# Reading mutations in a nanobody against a bacterial methyltransferase

The target, bacterial 5-methyltetrahydropteroyltriglutamate/homocysteine S-methyltransferase (possibly one domain): MTILNHTLGFPRVGLRRELKKAQESYWAGNSTREELLAVGRELRARHWDQQKQAGIDLLPVGDFAWYDHVLTTSLLLGNVPPRHQNKDGSVDIDTLFRIGRGRAPTGEPAAAAEMTKWFNTNYHYMVPEFVKGQQFKLTWTQLLEEVDEALALGHKVKPVLLGPVTYLWLGKVKGEQLIA

The starting nanobody: EVQLVESGGGLVQPGGSLRLSCAASGFRFSAYYIYWVRQAPGKGLEWVATILPSGSTTYYVDSVKGRFTISRDNAKKSLYLQMNSLRAEDTAVYYCARLRPYYESSSYPLGRFAYRGQGTLVTVSS

Co-folded model of the target and the binder:
Amino acid sequence: MTILNHTLGFPRVGLRRELKKAQESYWAGNSTREELLAVGRELRARHWDQQKQAGIDLLPVGDFAWYDHVLTTSLLLGNVPPRHQNKDGSVDIDTLFRIGRGRAPTGEPAAAAEMTKWFNTNYHYMVPEFVKGQQFKLTWTQLLEEVDEALALGHKVKPVLLGPVTYLWLGKVKGEQLIA
Amino acid sequence: EVQLVESGGGLVQPGGSLRLSCAASGFRFSAYYIYWVRQAPGKGLEWVATILPSGSTTYYVDSVKGRFTISRDNAKKSLYLQMNSLRAEDTAVYYCARLRPYYESSSYPLGRFAYRGQGTLVTVSS
Repeated sequence: MTILNHTLGFPRVGLRRELKKAQESYWAGNSTREELLAVGRELRARHWDQQKQAGIDLLPVGDFAWYDHVLTTSLLLGNVPPRHQNKDGSVDIDTLFRIGRGRAPTGEPAAAAEMTKWFNTNYHYMVPEFVKGQQFKLTWTQLLEEVDEALALGHKVKPVLLGPVTYLWLGKVKGEQLIA
Repeated sequence: EVQLVESGGGLVQPGGSLRLSCAASGFRFSAYYIYWVRQAPGKGLEWVATILPSGSTTYYVDSVKGRFTISRDNAKKSLYLQMNSLRAEDTAVYYCARLRPYYESSSYPLGRFAYRGQGTLVTVSS
């Protein structure tokens, strides 16, 4: 709960602006995917340092999002709308950007996912889209990579995940609410 | 193919100094954390130090703070560890390492130090 609320209260304008700048540069073709990922690594390291300096010894991992946490969870679980799937079945950061904004440097443009409010807050998220008979498997594993990053910086960590009931509550089956 | 080659190890007396080097190839060196780990005889791997891609921030295990300095030269694709005031407990094989991304199909959820070299032996002995 507290950790989830921390990620919903997404940190400080400065960090968000640096991230947005790097993303816009990547989307415009002015930087490479590796350069974008490197900015993410530095921003996560800075955020963990700030929490450590504030006296937090067991640091949360998974509170960073390129777009939003619900979308990150969708990709972790392999929940990619058919229109956004890569032909080779891979799931990558450009899959995330196509779902969030309709296009990315790679892959075919398609309609972005619906955005709506997180419960009774001003925070918005990308609505998970399900198909009848939806299956889930581990695919884009940004969370696991972030755990390894934090450990390689010498930190003690705890992973942050959305609960499965919460995730299903937020999603839709093509024009229907999955959980009433 | 990712390659990391460590060098600069040797025999040194307590209180002495050594400088380790790591030559990297096969990846965009400037985009990644690179770190040193060590393995003492009969023990597991111990994280020693990490440096961010830009070189702006460094991290150390408490037992080496103030004695070891990690650095990088992104133009030369090289990582360094300056070790001063060496102690017998610093005796180990030292490796430089880069994380393997989990999205590579064969690596779930293994090997936090998935890419590393053969190591270089540092022996601190009176």

The site is largely helical, mixing charged target residues (Glu34, Arg41, Asp49, Glu145, Asp148, Glu149) with a nonpolar patch at Ala152 and Leu153. Numbering runs sequentially along each chain, without an antibody scheme. All structures and binding effects here are computed, not measured. Each candidate is compared with the parent sequence, the best design so far.

## CDR1 and CDR3

The first candidate has phenylalanine in place of Tyr33, which lies against target Arg41, Glu149 and Leu153 and hydrogen-bonds to the Arg41 backbone. Predicted affinity holds steady, and the parent stays. The ring keeps its neighbours, but that bond disappears, as does one from binder Ser54 to target Glu42. The hydroxyl appears dispensable.

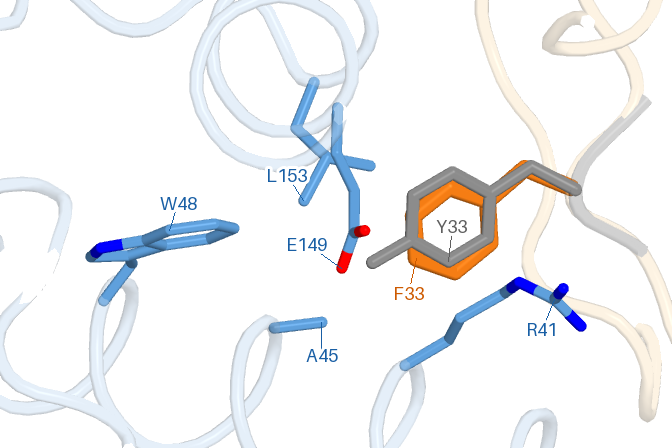
Phenylalanine (orange) in place of Tyr33 (gray), with target Arg41, Glu149 and Leu153 in blue. Only one of the repeated predictions is pictured each time, with dashes for its possible hydrogen bonds; the text goes by what most predictions agree on, which may be fewer bonds.

Next comes arginine in place of Leu99, which rests on target Asp148 and Glu149. Predicted affinity decreases sharply, and no reliable pose emerges. Although the charges look complementary, arginine may be too long for the space.

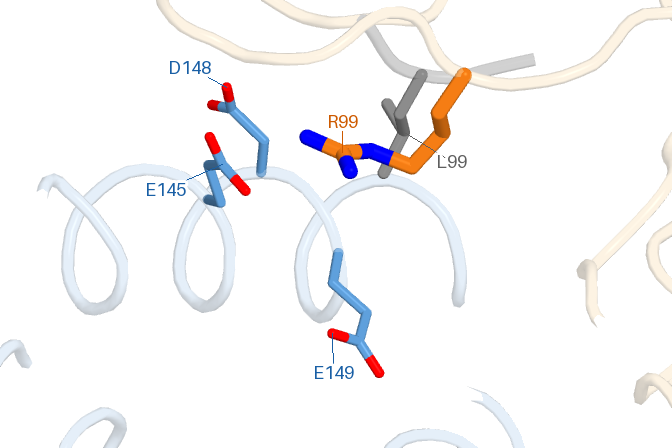
Arginine in place of Leu99, with target Glu145, Asp148 and Glu149.

Leucine in place of Tyr33 removes the ring lying against target Arg41, Glu149 and Leu153. Predicted affinity decreases. The pose is uncertain, but since phenylalanine is tolerated, a flat aromatic face probably matters.

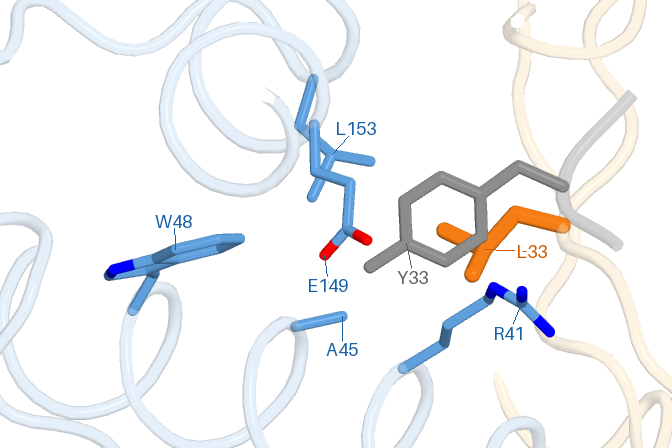
Leucine in place of Tyr33, with target Arg41, Glu149 and Leu153.

With alanine in place of Tyr108, which only grazes target Leu144, predicted affinity increases, and this becomes the parent sequence. Ala108 makes no lasting contact. Elsewhere, binder Arg28 gains a salt bridge to target Glu34, while binder Tyr102 leaves target Leu144. Shedding the ring may let CDR3 settle differently.

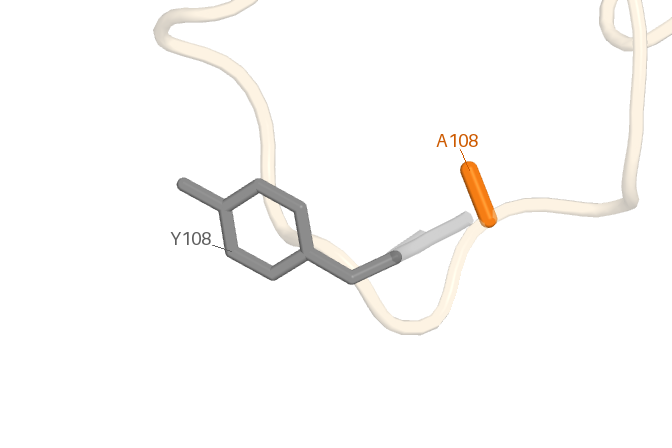
Alanine in place of Tyr108, with the old binder overlaid on the new pose and no target residue close enough to draw.

## CDR2

Isoleucine in place of Tyr59 replaces a residue that hydrogen-bonds to target Asp49 and leans on both Asp49 and Leu153. The result is a large decrease in predicted affinity, with no dependable pose. Isoleucine lacks both the reach and the hydroxyl, and either could matter.

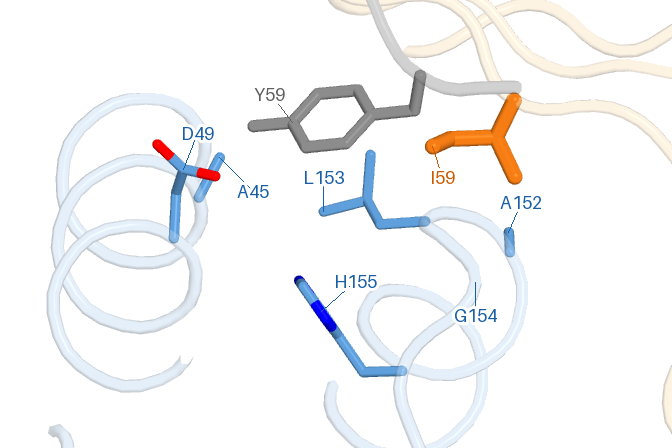
Isoleucine in place of Tyr59, with target Asp49 and Leu153.

Leucine in place of Tyr59 offers the same target pair a differently branched side chain. Predicted affinity again decreases steeply, and the pose is unresolved. The likely problem is therefore losing tyrosine, more than the shape of its replacement.

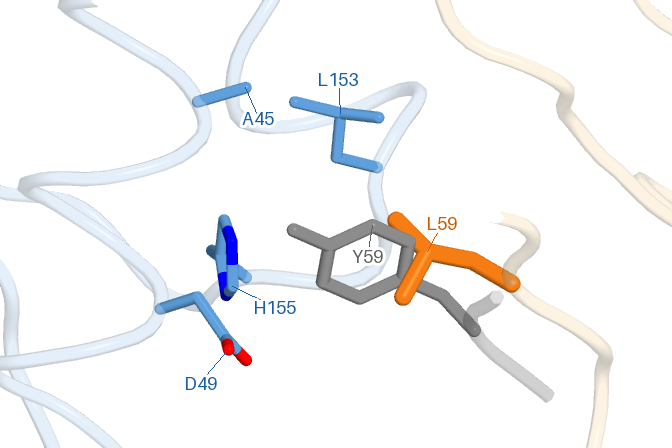
Leucine in place of Tyr59, with target Asp49 and Leu153.

Valine in place of Leu52 shortens a side chain touching target Glu42 and Ala45. Predicted affinity decreases greatly. No trustworthy pose is available, but valine may fall short of the helix.

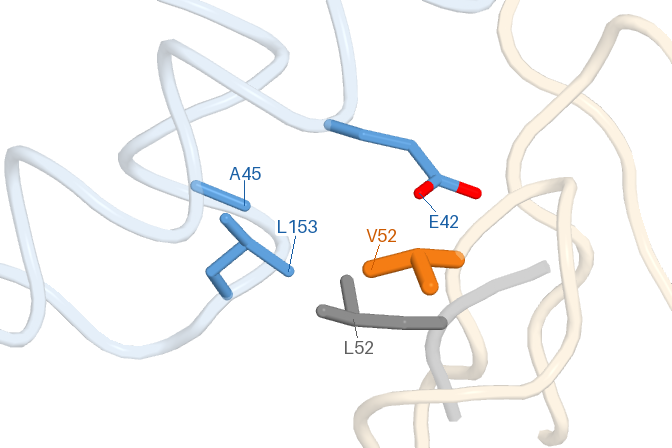
Valine in place of Leu52, with target Glu42 and Ala45.

The next mutation puts leucine in place of Ser54, which in this parent only brushes target Glu42. Predicted affinity decreases. Leucine makes no firmer contact, while binder Arg28 loses its salt bridge and binder Pro53 leaves target Glu42. The extra bulk may shift the loop.

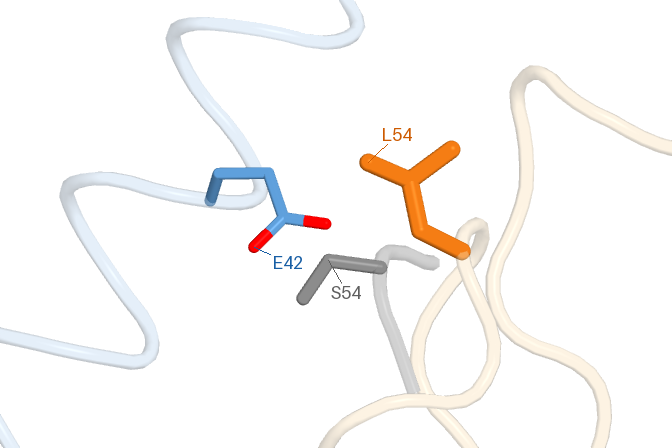
Leucine in place of Ser54, with target Glu42.

## The helices facing CDR1 and CDR3

Glycine in place of Leu99 removes the side chain covering target Asp148 and Glu149. Predicted affinity decreases markedly, and the binder cannot be placed confidently. Together with the arginine result, this suggests a need for moderate, nonpolar bulk.

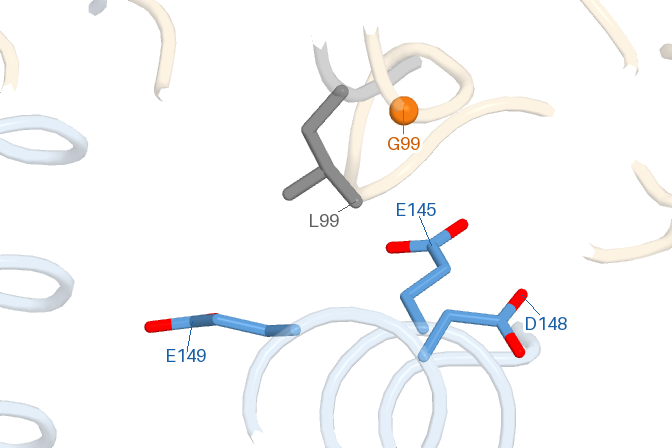
Glycine in place of Leu99, with target Asp148 and Glu149.

One candidate combines glutamate in place of Tyr33 with methionine in place of Tyr102. Tyr33 meets target Arg41, Glu149 and Leu153; Tyr102 touches target Trp140 and bonds through its backbone to Glu145. Predicted affinity decreases severely, leaving no credible pose. Repulsion between Glu33 and target Glu149 is plausible, but the mutations cannot be judged separately.

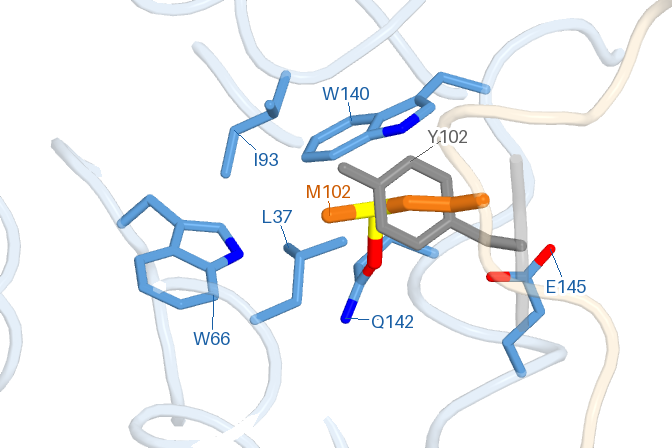
Methionine in place of Tyr102, with target Ile93, Trp140 and Glu145.

With valine in place of Pro101, which skims target Glu145, predicted affinity increases, and the mutation is carried forward. Valine itself only grazes target Arg41 and Glu145, but neighbouring Tyr102 now meets target Asp92 and hydrogen-bonds to the Ile93 backbone. Releasing proline's backbone constraint probably lets the tyrosine reach them.

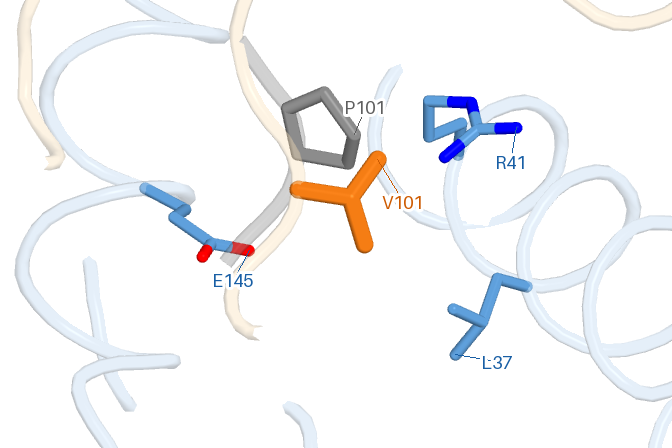
Valine in place of Pro101, with target Leu37, Arg41 and Glu145.

Phenylalanine in place of Tyr33 returns, alongside glycine in place of Phe113. Here Tyr33 touches target Arg41, Glu149 and Leu153 without a hydrogen bond, and Phe113 has no stable target contact. Predicted affinity increases, so both mutations join the parent. Phe33 covers target Glu149, Ala152 and Leu153, Gly113 brushes target Asp148, and binder Leu110 gains target Leu138. Phe33 was neutral earlier, which hints at a role for Gly113, but that comparison used a different parent.

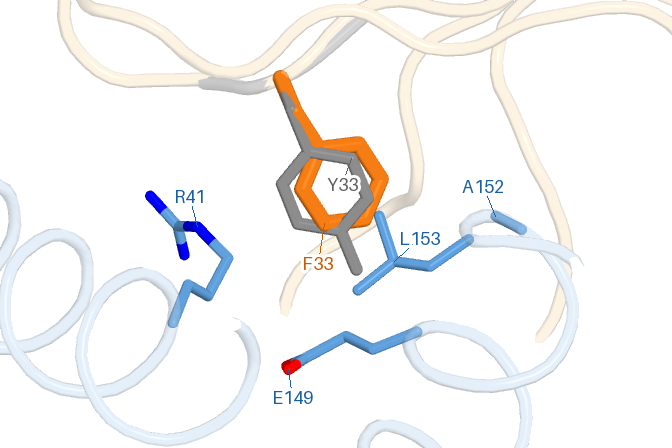
Phenylalanine in place of Tyr33, with target Glu149, Ala152 and Leu153.

Valine in place of Ala31 enlarges a residue that touches target Glu34 and bonds through its backbone to target Arg41. Predicted affinity is essentially unchanged, so alanine stays. Both contacts persist, and the added methyl groups seem to contribute little.

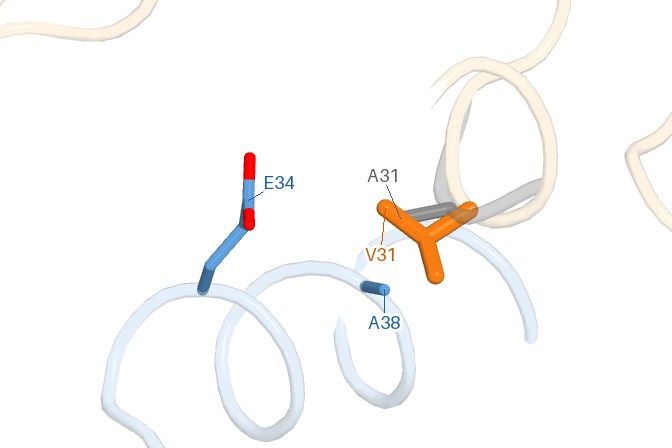
Valine in place of Ala31, with target Glu34 and Ala38.

## The target's loops and neighbouring charges

Tyrosine in place of Leu110 alters the contact with target Leu138 and Leu144. Predicted affinity stays level, and the parent stands. Tyrosine keeps Leu138 and trades Leu144 for target Thr141, to which its backbone also hydrogen-bonds. Gain and loss may cancel.

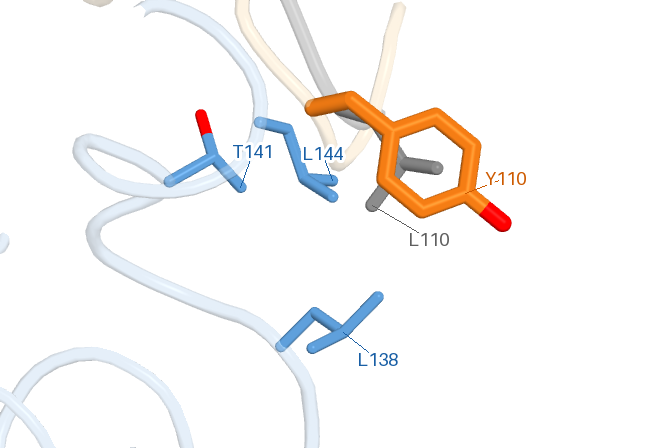
Tyrosine in place of Leu110, with target Leu138, Thr141 and Leu144.

Another candidate has aspartate in place of both Tyr32 and Val101. Tyr32 lies against target Glu34 and Arg41, hydrogen-bonding to Glu34, while Val101 lightly touches target Leu37, Arg41 and Glu145. A large decrease in predicted affinity follows. Both aspartates form salt bridges with Arg41, but Asp101 sits near the like-charged Glu145, and binder Tyr102 loses target Asp92 and Ile93. Repulsion and lost aromatic contacts probably outweigh the gains, though neither mutation is isolated.

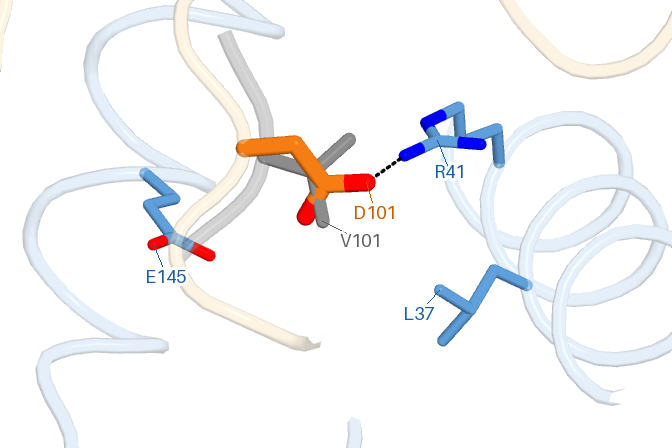
Aspartate in place of Val101, with target Leu37, Arg41 and Glu145.

Tryptophan in place of Leu110 brings a larger side chain to target Leu138 and Leu144. Predicted affinity hardly moves, and leucine is retained. Tryptophan touches the same pair, suggesting leucine is already big enough.

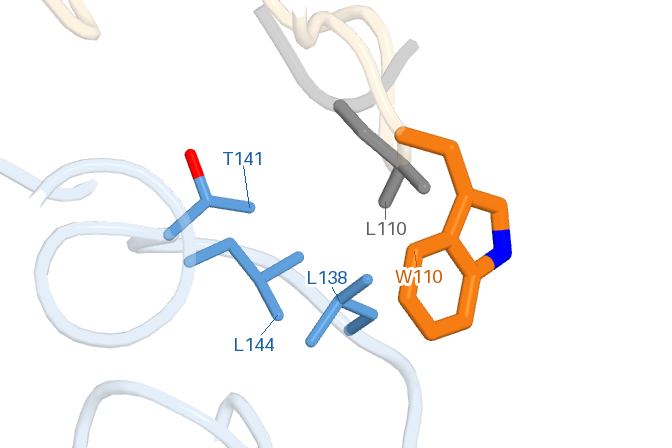
Tryptophan in place of Leu110, with target Leu138 and Leu144.

Leucine in place of Tyr102 comes with glutamate in place of Arg112. Tyr102 engages target Asp92, Ile93, Trp140 and Glu145; Arg112 rests on target Leu144 and forms a salt bridge with Asp148. Predicted affinity decreases. Leu102 keeps Trp140 and Glu145 and adds target Gln142, but loses Asp92 and Ile93. Glu112 makes no steady contact, perhaps repelled by Asp148. Either mutation could be responsible.

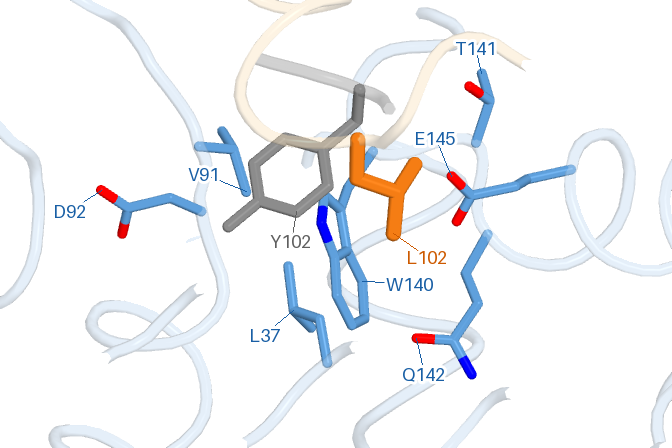
Leucine in place of Tyr102, with target Asp92, Trp140, Gln142 and Glu145.

Glutamine in place of Tyr103 removes a ring from target Arg33 and Leu37. Predicted affinity is about the same, and the parent is kept. Gln103 touches target Asp92, while binder Tyr102 exchanges target Asp92 and Ile93 for Thr139. The loop seems to have more than one workable arrangement.

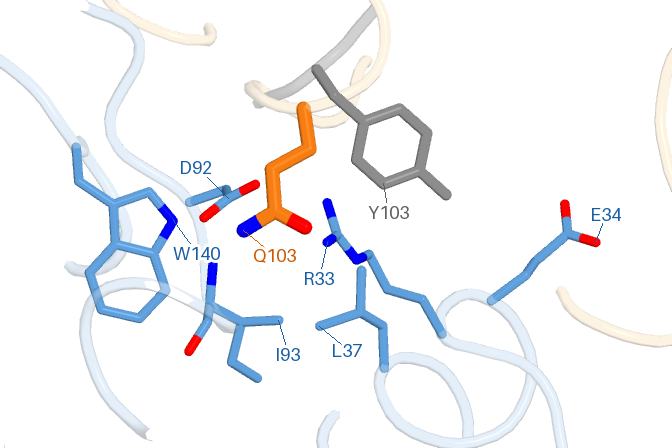
Glutamine in place of Tyr103, with target Arg33, Leu37 and Asp92.

## The whole interface

The best design carries Phe33, Val101, Ala108 and Gly113: EVQLVESGGGLVQPGGSLRLSCAASGFRFSAYFIYWVRQAPGKGLEWVATILPSGSTTYYVDSVKGRFTISRDNAKKSLYLQMNSLRAEDTAVYYCARLRVYYESSSAPLGRGAYRGQGTLVTVSS

Its predicted affinity is far above that of the start, and its modelled interface is moderately confident.

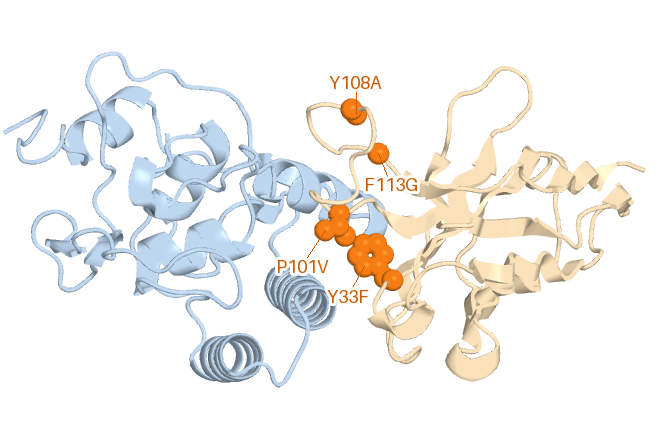
The final complex, with the target pale blue, the binder pale orange and side chains differing from the start as orange spheres.

The predictions favor a binder with an aromatic ring at 33 over target Leu153, tyrosine at 59 reaching target Asp49, and leucines at 52 and 99. Paired mutations support keeping Tyr32, Tyr102 and Arg112, with less certainty. Binder Trp47 and Thr50 hydrogen-bond to the backbone of target Ala152 but are untested.

Binder positions 31, 103 and 110 tolerate the replacements tried. The predicted gains involve valine at 101 and small residues at 108 and 113, which probably help by repositioning their neighbours. Avoid trimming the main packing residues, placing acids beside the target's acidic helix, or giving up a well-fitting side chain merely for a possible salt bridge.